# Antibody mutations against a DUF6968 domain-containing protein

Target, the DUF6968 domain-containing protein (possibly one domain of it): MKRDEYVSIRKLSGVRGSGEAVDITVAVGIPYRDEKMDSWACPVKAEGLFKKLADQHGIDSWQAFRLCQKLVVSLLHDFLDKGGKLYIFGEDKEMTYEEIEEFF

Starting design, an antibody Fv with heavy chain (HC) and light chain (LC), each numbered sequentially: VH: QVQLQESGAEVMKPGASVKISCKATGYKYTFGAMEWVKQRPGHGLEWIGEIFDGFNFAYYNEKFKGKATFTADTSSNTAYMQLSSLTSEDSAVYYCARWPNNNKYWGQGTTLTVSS VL: DIELTQSPATLSVTPGDSVSLSCRASQSVDGSLHWYQQKSHESPRLLIKYSSQLESGIPSRFSGSGSGTDFTLSINSVETEDFGMYFCQQTDEYPYTFGGGTKLEIK

The two are predicted to dock like this:
């Protein structure tokens, strides 16, 4: 993946447990066949939280994509667990754990 | 009340492998991080790494790459750490820990003794 | 890796004394520095998170300050249950390293 060809992108505003503001972009890319691993792989990013995330691997393209989405939820829940607060970009409504599961 | 319950003490021979479990109770297990920490007698704490729920993302301290492997089973709210190719340097107390809802909880510790 | 240097290594005091424990980082960790207490044969317990935020259920005689590289844990009027080990940990960047600890012991 070059040029950051992502197909599912969402932006968030965050406040860390420390009080520091952060802009977050989560994105899931296009699943592809990884012949070397004999699996499907899917790119994922969580800009603002992690500099680099490994591609997620599944039995097929559906699973690889879904695993990326589950990883995104896990990373956003971790942000809340550590005292962070998350908002849909440009909105004032704080997201709950359950809203993160439903929205992402 | 949130509790992290680790598996019991282990006595192992050099070269063996061991799998330590950490079960979360009293908390709705959410997709978040579980950390693992090593403490040898008379030493400080060493951060081994963390796993985000499931097998999708784990970070290992370079010192423990190839030694420790994390897994998790969300259906049982249990995280696991496997230690391979055990040596006497692996004799220690191992803790799991996590941050549910802006609070930090620790397991009770699992004592591992590696002896010939 | 970020090194955390704690000083002093051992601090001997009488109950009622006020003390300060130091943690110095090898590079800035901003405010991502946490303090733990560990008593003999027990798991660590979080006292202070993000340099200065008191953890729920921790007595107010504990306080933290500092930013960047220099951090202090203060205990106002040490009580007998406060004796034990104190560790700092940074969570600014992987690996989330700990300091070597300060032993607080009765004089």

Structures and outcomes alike are computed: a model's judgment of the interface, not a laboratory assay, decides how each design ranks.

## LC Q53L

The starting design is the first running best. In its CDR-L2, the side chain of LC Q53 hydrogen-bonds to the backbone of target G17. What happens when leucine replaces it?

Prediction: the mutant scores below the running best, which stays unchanged. L53 only grazes G17, and the backbone hydrogen bond from HC N56 to target Q56 also disappears. A likely reason is that leucine's side chain cannot form hydrogen bonds, so the link to G17 has no replacement.

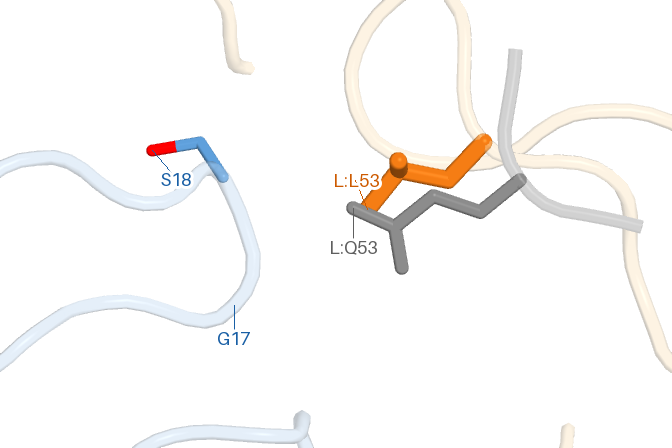
LC Q53L with target residues G17 and S18; the old side chain is gray, the new one orange and the target blue. Each close-up shows one of several predicted models, with close polar atoms joined by dashes; a bond that most other predictions lack is treated as absent in the text.

## HC F52L/N102G

This step makes two mutations. HC F52, in CDR-H2, lies against target F50, L75 and D78. HC N102, in CDR-H3, shares a backbone-to-backbone hydrogen bond with D81 and rests on G83. Can a smaller side chain at 52 and none at 102 hold the surface?

Prediction: the pair scores far below the running best, and neither mutation is kept. L52 now contacts S74 and L75, while G102 keeps its bond to D81 but loses G83. The N56 backbone bond to Q56 goes too. Both changes remove side-chain bulk, which may explain the drop, but this step cannot divide the blame.

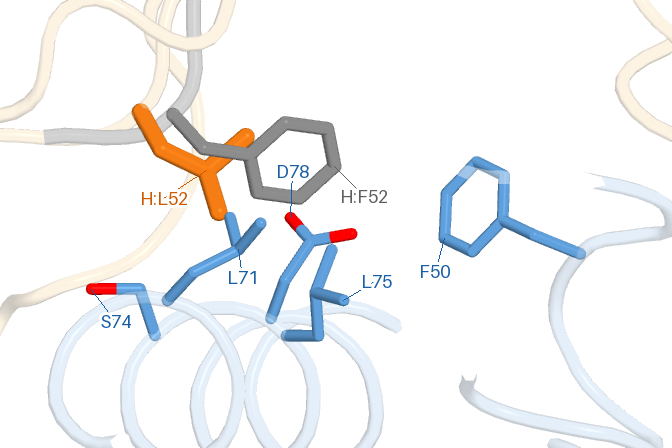
HC F52L with target residues F50, L71, S74, L75 and D78.

## HC F31K/G32D

Two neighbors in CDR-H1 change together. HC F31 sits against target S74, and HC G32 has only slight contact with S74, D78 and D81. What do a positive and a negative charge do here?

Prediction: this design scores far below the running best, and both mutations are dropped. K31 does gain a salt bridge with target E101, and the side chain of HC N102 gains a hydrogen bond to the backbone of G83. D32 finds no steady partner. One plausible cause is repulsion, since D32 adds negative charge near D78 and D81, though the two mutations are not separated.

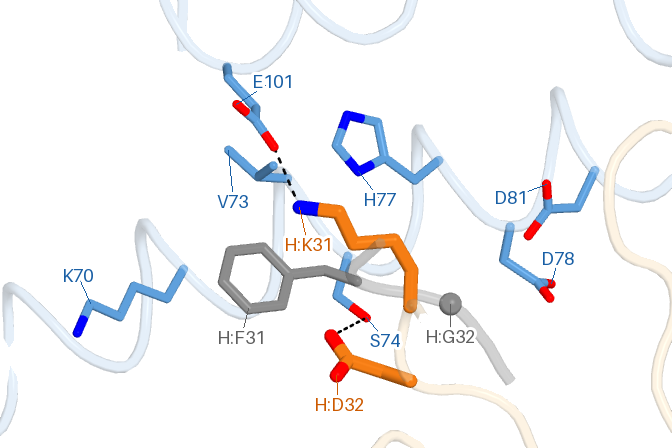
HC F31K and G32D with target residues K70, V73, S74, H77, D78, D81 and E101.

## HC F52H

HC F52 is now changed alone, from the phenylalanine that meets F50, L75 and D78. Is a ring that can also form hydrogen bonds a fair substitute?

Prediction: histidine scores below the running best, so F52 stays. H52 makes a hydrogen bond to target S74 and still touches L75 and D78, but contact with F50 is gone, as is the N56 backbone bond to Q56. Histidine is more polar than phenylalanine, so it probably suits the greasy F50 less well.

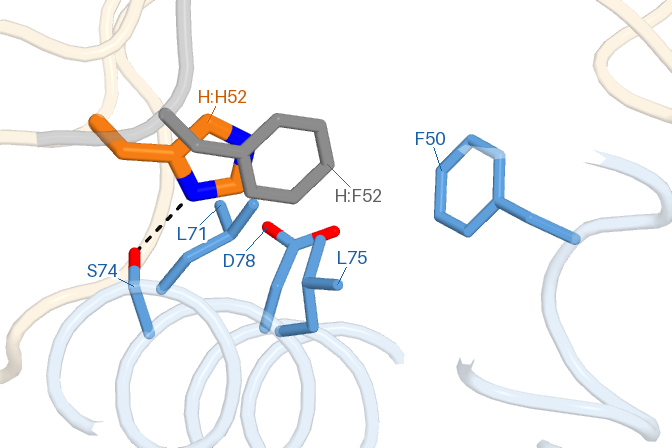
HC F52H with target residues F50, L71, S74, L75 and D78.

## HC N102G

Here HC N102 changes by itself. It has the backbone pairing with target D81 and the contact with G83. How much does its side chain matter if the backbone bond can survive without it?

Prediction: the mutant scores below the running best, and N102 is retained. The D81 pairing does survive, but the G83 contact vanishes. Elsewhere, HC N101 loses its side-chain hydrogen bond to Y97, N56 loses its backbone bond to Q56, and HC E50 ends up near the like-charged D78. LC Y50 gains contact with K82. Glycine has no side chain and is more flexible, which may loosen this part of the loop.

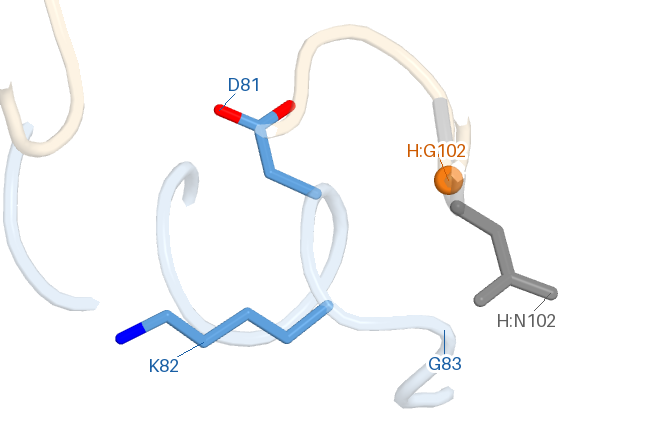
HC N102G with target residues D81, K82 and G83.

## HC P100Y

HC P100, in CDR-H3, has only light contact with target D81. What might a large aromatic side chain find in its place?

Prediction: tyrosine scores above the running best. P100Y is carried forward, and this design becomes the new running best. Y100 lies against target Y97, while N101 forms a backbone-to-backbone hydrogen bond with D81 and a backbone hydrogen bond to Y97. There are losses too: the salt bridge between HC E50 and K82, and the N56 backbone bond to Q56. The likely gain is aromatic contact where proline offered little.

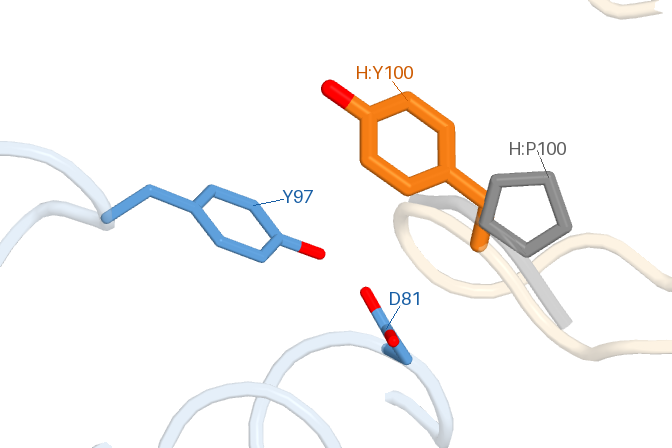
HC P100Y with target residues D81 and Y97.

## HC F31N/D53S

In the running best, HC F31 in CDR-H1 and HC D53 in CDR-H2 each make only slight contact with target S74. Do two small polar residues serve better?

Prediction: the pair scores above the running best. Both mutations are carried forward alongside P100Y. N31 makes a backbone hydrogen bond to S74, a side-chain hydrogen bond to H77, and contact with both residues. S53 has no steady contact. HC N56 now bonds to the backbone of D55 through its side chain and to Q56 through its backbone. Asparagine's polarity plausibly suits S74 and H77, but the contribution of D53S remains unknown.

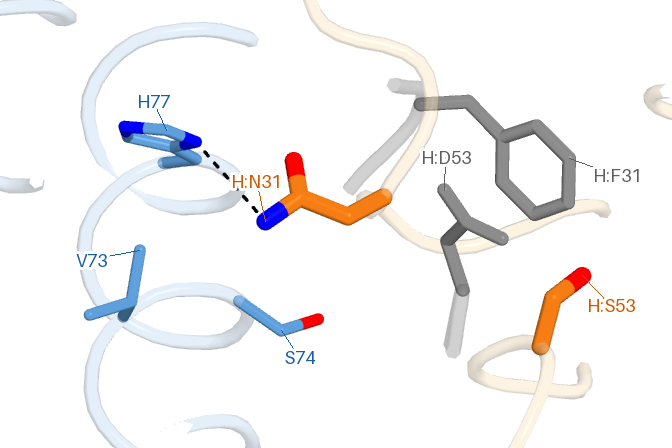
HC F31N and D53S with target residues V73, S74 and H77.

## HC N56E

HC N56, in CDR-H2, uses its side chain to reach the backbone of target D55 and its own backbone to reach Q56. Would a longer, negatively charged side chain do as well?

Prediction: glutamate scores level with the running best, so N56 stays. E56 keeps the backbone bond to Q56, gives up D55, and instead lies against Q56 and H57, with hydrogen bonds to both the backbone and side chain of H57. One set of polar contacts seems to replace another.

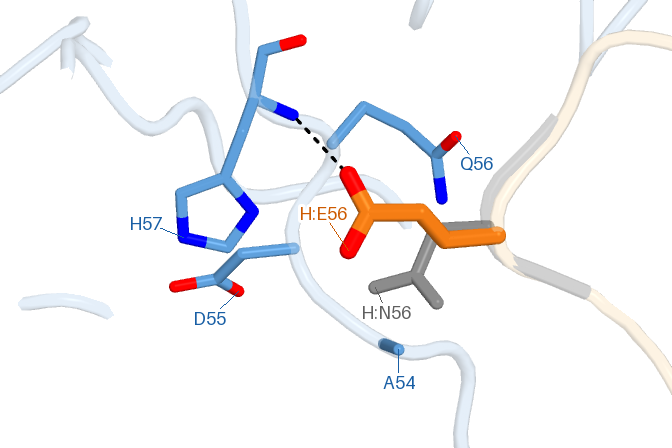
HC N56E with target residues A54, D55, Q56 and H57.

## LC E55M

LC E55 is in CDR-L2 but has no steady contact with the target. Does swapping its charge for a greasy side chain matter?

Prediction: the mutant scores level with the running best, which is unchanged. M55 has no steady contact either, though HC N101 gains a backbone hydrogen bond to D81. The simplest inference is that this side chain is too remote to count for much.

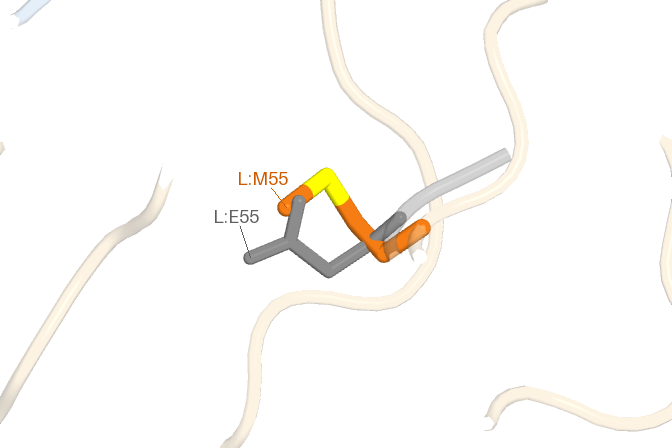
LC E55M, with no target residue close enough to be drawn.

## HC F57I/N102G

HC F57, in CDR-H2, lies against target F50, L53 and L75. It becomes isoleucine while N102, with its D81 pairing and G83 contact, becomes glycine again. Can a branched greasy side chain take over from the ring?

Prediction: the pair scores below the running best, and neither mutation is kept. I57 touches only L71, although HC Y59 moves into contact with F50. G102 keeps the D81 pairing without G83, and both N56 hydrogen bonds are lost. Isoleucine is smaller and not aromatic, which may cost contact, but N102G also scored lower alone, so the effect of F57I is unresolved.

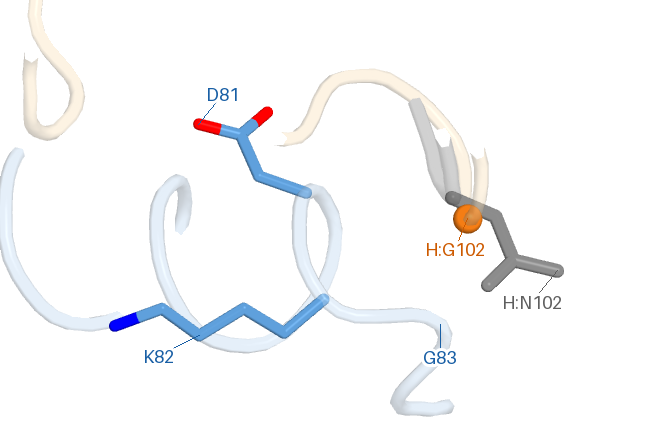
HC N102G, from the step with F57I, with target residues D81, K82 and G83.

## HC A33V/N102G

HC A33, in CDR-H1, touches target D78 only lightly. It becomes valine, again with N102G, which puts the G83 contact at stake. Does a little more bulk at 33 help?

Prediction: this combination scores below the running best, and both mutations are discarded. V33 makes slight contact with D78 and K82, and HC Y29 gains a hydrogen bond to E101. Against that, G102 loses G83, HC F55 loses L67, and N56 loses its bonds to D55 and Q56. Removal of the N102 side chain is a reasonable suspect given its result alone; A33V cannot be judged here.

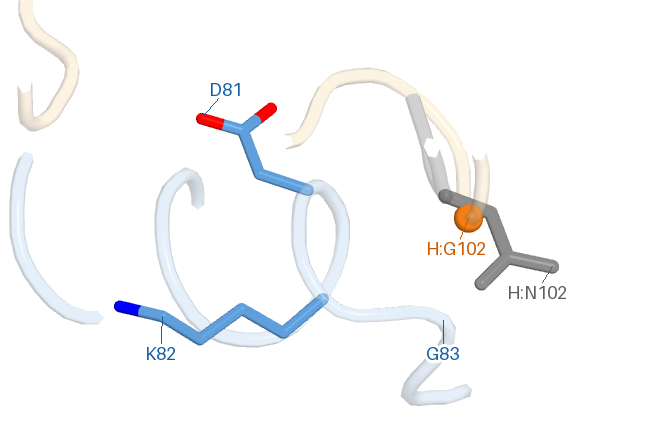
HC N102G, from the step with A33V, with target residues D81, K82 and G83.

## HC F52E/LC Y50G

This step touches both chains. HC F52 meets target F50, L75 and D78. LC Y50, in CDR-L2, covers G17, S18 and K82, and its side chain hydrogen-bonds to the backbone of K82. What follows when one becomes charged and the other loses its side chain?

Prediction: the double mutant scores far below the running best, and neither mutation is kept. The model cannot place either new residue with confidence, so there are no new contacts to interpret. Glutamate would bring negative charge toward D78, and glycine cannot replace tyrosine's contacts, so both may contribute.

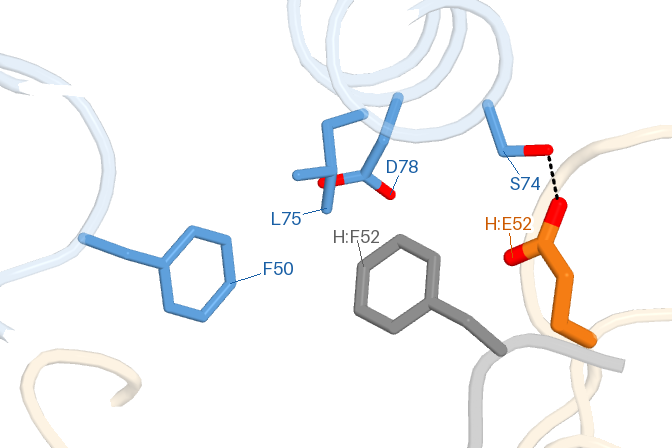
HC F52E with target residues F50, S74, L75 and D78.

## HC N103D/LC S52N

HC N103, in CDR-H3, has slight contact with target D81. LC S52, in CDR-L2, has no steady contact. Do these modest polar changes register?

Prediction: the pair scores level with the running best, so the original residues stay. D103 still only skims D81, and N52 still finds no steady partner. Both side chains probably lie at the margin of the interface, although opposing small effects cannot be excluded.

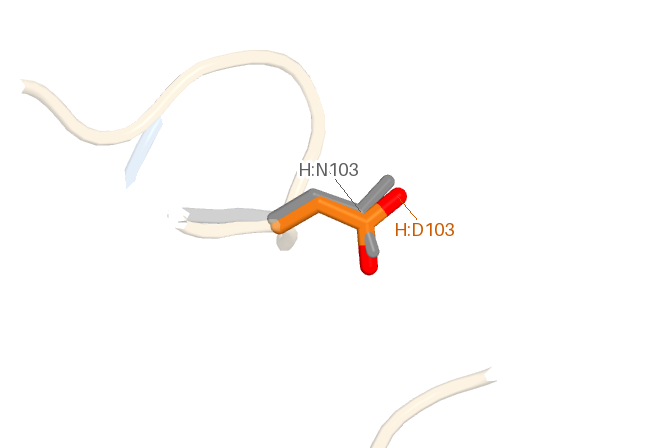
HC N103D, with no target residue close enough to be drawn.

## HC Y100R

HC Y100, the residue brought in by P100Y, lies against target Y97. Arginine could reach the same tyrosine and add a positive charge near D81. Is that a better bargain?

Prediction: arginine scores below the running best, and Y100 stays. R100 does form a salt bridge with D81 and still contacts Y97. HC G32 gains a backbone bond to S74, but N31 loses its own, Y29 loses E101 and F55 loses L67. Because HC R98 already offers D81 a positive partner, a second charge may add little.

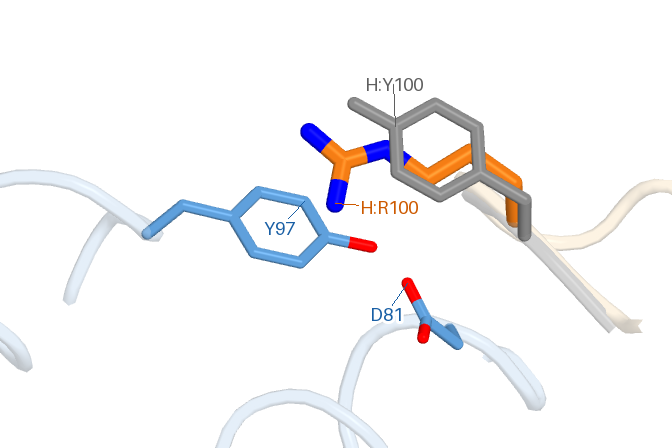
HC Y100R with target residues D81 and Y97.

## HC Y29D

HC Y29, in CDR-H1, spreads over target H77, Y97, E98 and E101. What does a short, negatively charged side chain do in that setting?

Prediction: aspartate scores below the running best, so Y29 is kept. D29 forms a hydrogen bond to H77 but sits near the like-charged E101. G32 gains a backbone bond to S74 and F57 gains L71, while N31 loses its backbone bond to S74 and N56 loses D55. Repulsion from E101 and the missing aromatic ring are the likely costs.

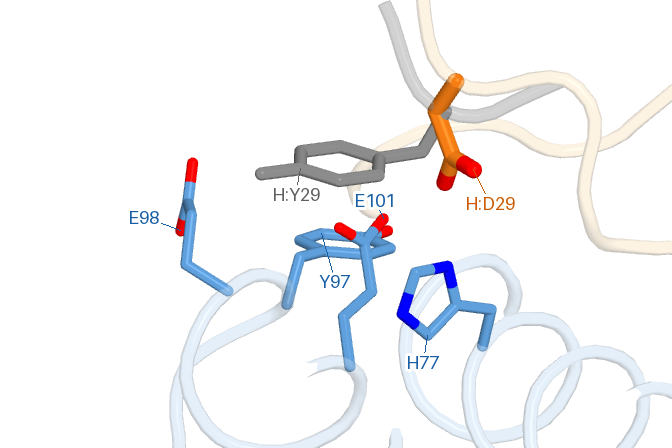
HC Y29D with target residues H77, Y97, E98 and E101.

## HC Y29K/LC Y94M

If the target is acidic around HC Y29, does lysine fit better? The same step turns LC Y94, a CDR-L3 residue with slight contact to target F50, into methionine. Y29 starts with its contacts to H77, Y97, E98 and E101.

Prediction: the pair scores below the running best, and neither mutation is kept. K29 has only slight contact with E101, and M94 touches F50 as lightly as Y94 did. HC A33 gains a backbone bond to D78, and F57 trades L75 for L71, but both N56 hydrogen bonds are lost. Opposite charge apparently does not make up for the lost aromatic contact, though the two mutations are not separated.

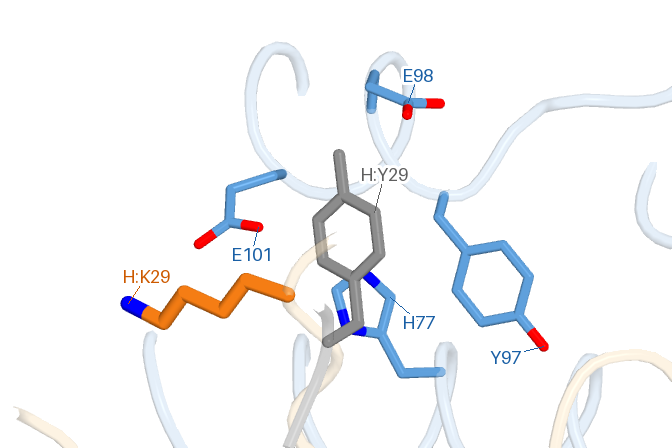
HC Y29K with target residues H77, Y97, E98 and E101.

## HC Y29W

Once more HC Y29 changes, with the same four target neighbors at stake. Can a larger aromatic side chain stand in for tyrosine?

Prediction: tryptophan scores level with the running best, so Y29 remains. W29 contacts the same H77, Y97, E98 and E101. An aromatic side chain seems to be what this spot needs, with no clear benefit from extra size.

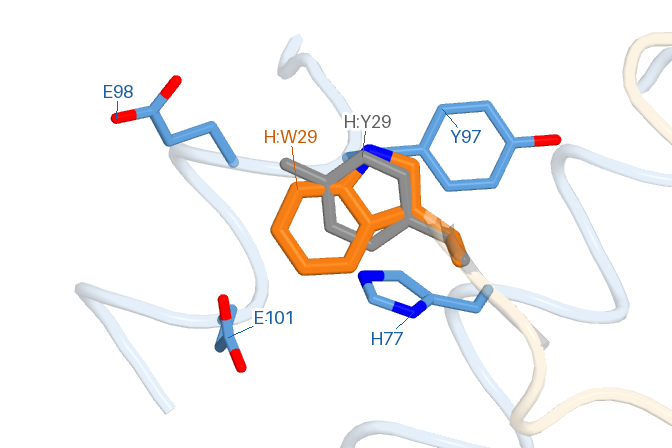
HC Y29W with target residues H77, Y97, E98 and E101.

## HC A33Y

HC A33 has only slight contact with target D78. Does a full aromatic side chain make better use of the position?

Prediction: tyrosine scores level with the running best, and A33 stays. Y33 lies against K82, and N101 gains a backbone bond to D81. N31 rearranges: its side chain now bonds to the backbone of S74 and to D81, but it gives up its backbone bond to S74 and its contacts with H77. The gains and losses may roughly cancel.

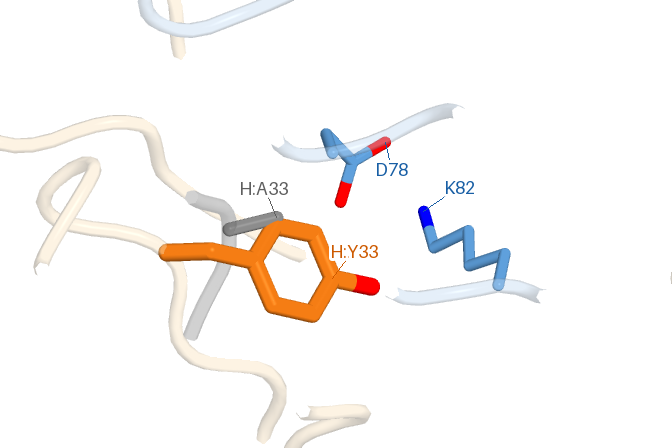
HC A33Y with target residues D78 and K82.

## The design that results

The overall best carries HC P100Y, F31N and D53S, and is predicted to score far above the start.

Final design: VH: QVQLQESGAEVMKPGASVKISCKATGYKYTNGAMEWVKQRPGHGLEWIGEIFSGFNFAYYNEKFKGKATFTADTSSNTAYMQLSSLTSEDSAVYYCARWYNNNKYWGQGTTLTVSS VL: DIELTQSPATLSVTPGDSVSLSCRASQSVDGSLHWYQQKSHESPRLLIKYSSQLESGIPSRFSGSGSGTDFTLSINSVETEDFGMYFCQQTDEYPYTFGGGTKLEIK

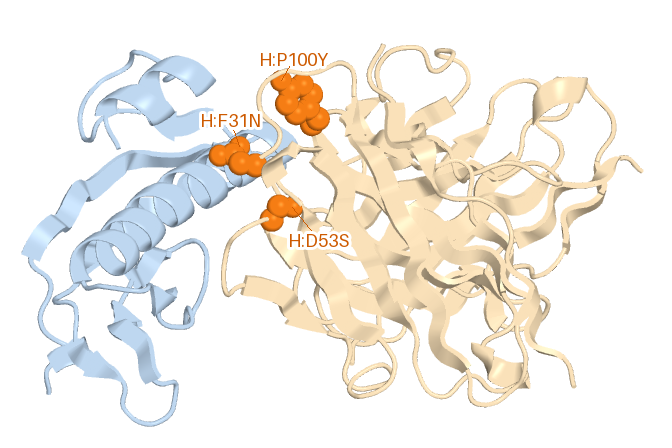
The whole final complex, target pale blue and binder pale orange, with side chains that differ from the start as orange spheres.

## What does this target want from a binder?

The predictions favor a heavy chain that places aromatic side chains on the target's greasy and aromatic patches. At HC 29, tyrosine and tryptophan rank level; aspartate ranks lower, as does lysine in a pair. At HC 52, phenylalanine beats histidine, and leucine and glutamate fare badly in combinations. HC F57 covers F50, L53 and L75, but its one replacement came with N102G, so its importance is only suggested. At HC 100, tyrosine against Y97 ranks above both proline and arginine.

Polar side chains suit the edges. Asparagine at HC 31 meets S74 and H77, with its credit shared with D53S. HC 56 accepts asparagine or glutamate. HC N102 is worth keeping: glycine ranks lower alone and in every pair that includes it. HC R98 pairs with D81, though it is never varied. On the light chain, Q53 needs its hydrogen bond to G17, and Y50 appears useful, though it was tested only alongside F52E.

The predictions advise against adding negative charge near D78, D81 or E101, trading aromatic contact for a lone salt bridge, and stripping side chains from contact positions. Changes at LC 55, or at HC 103 and LC 52 together, appear to matter little.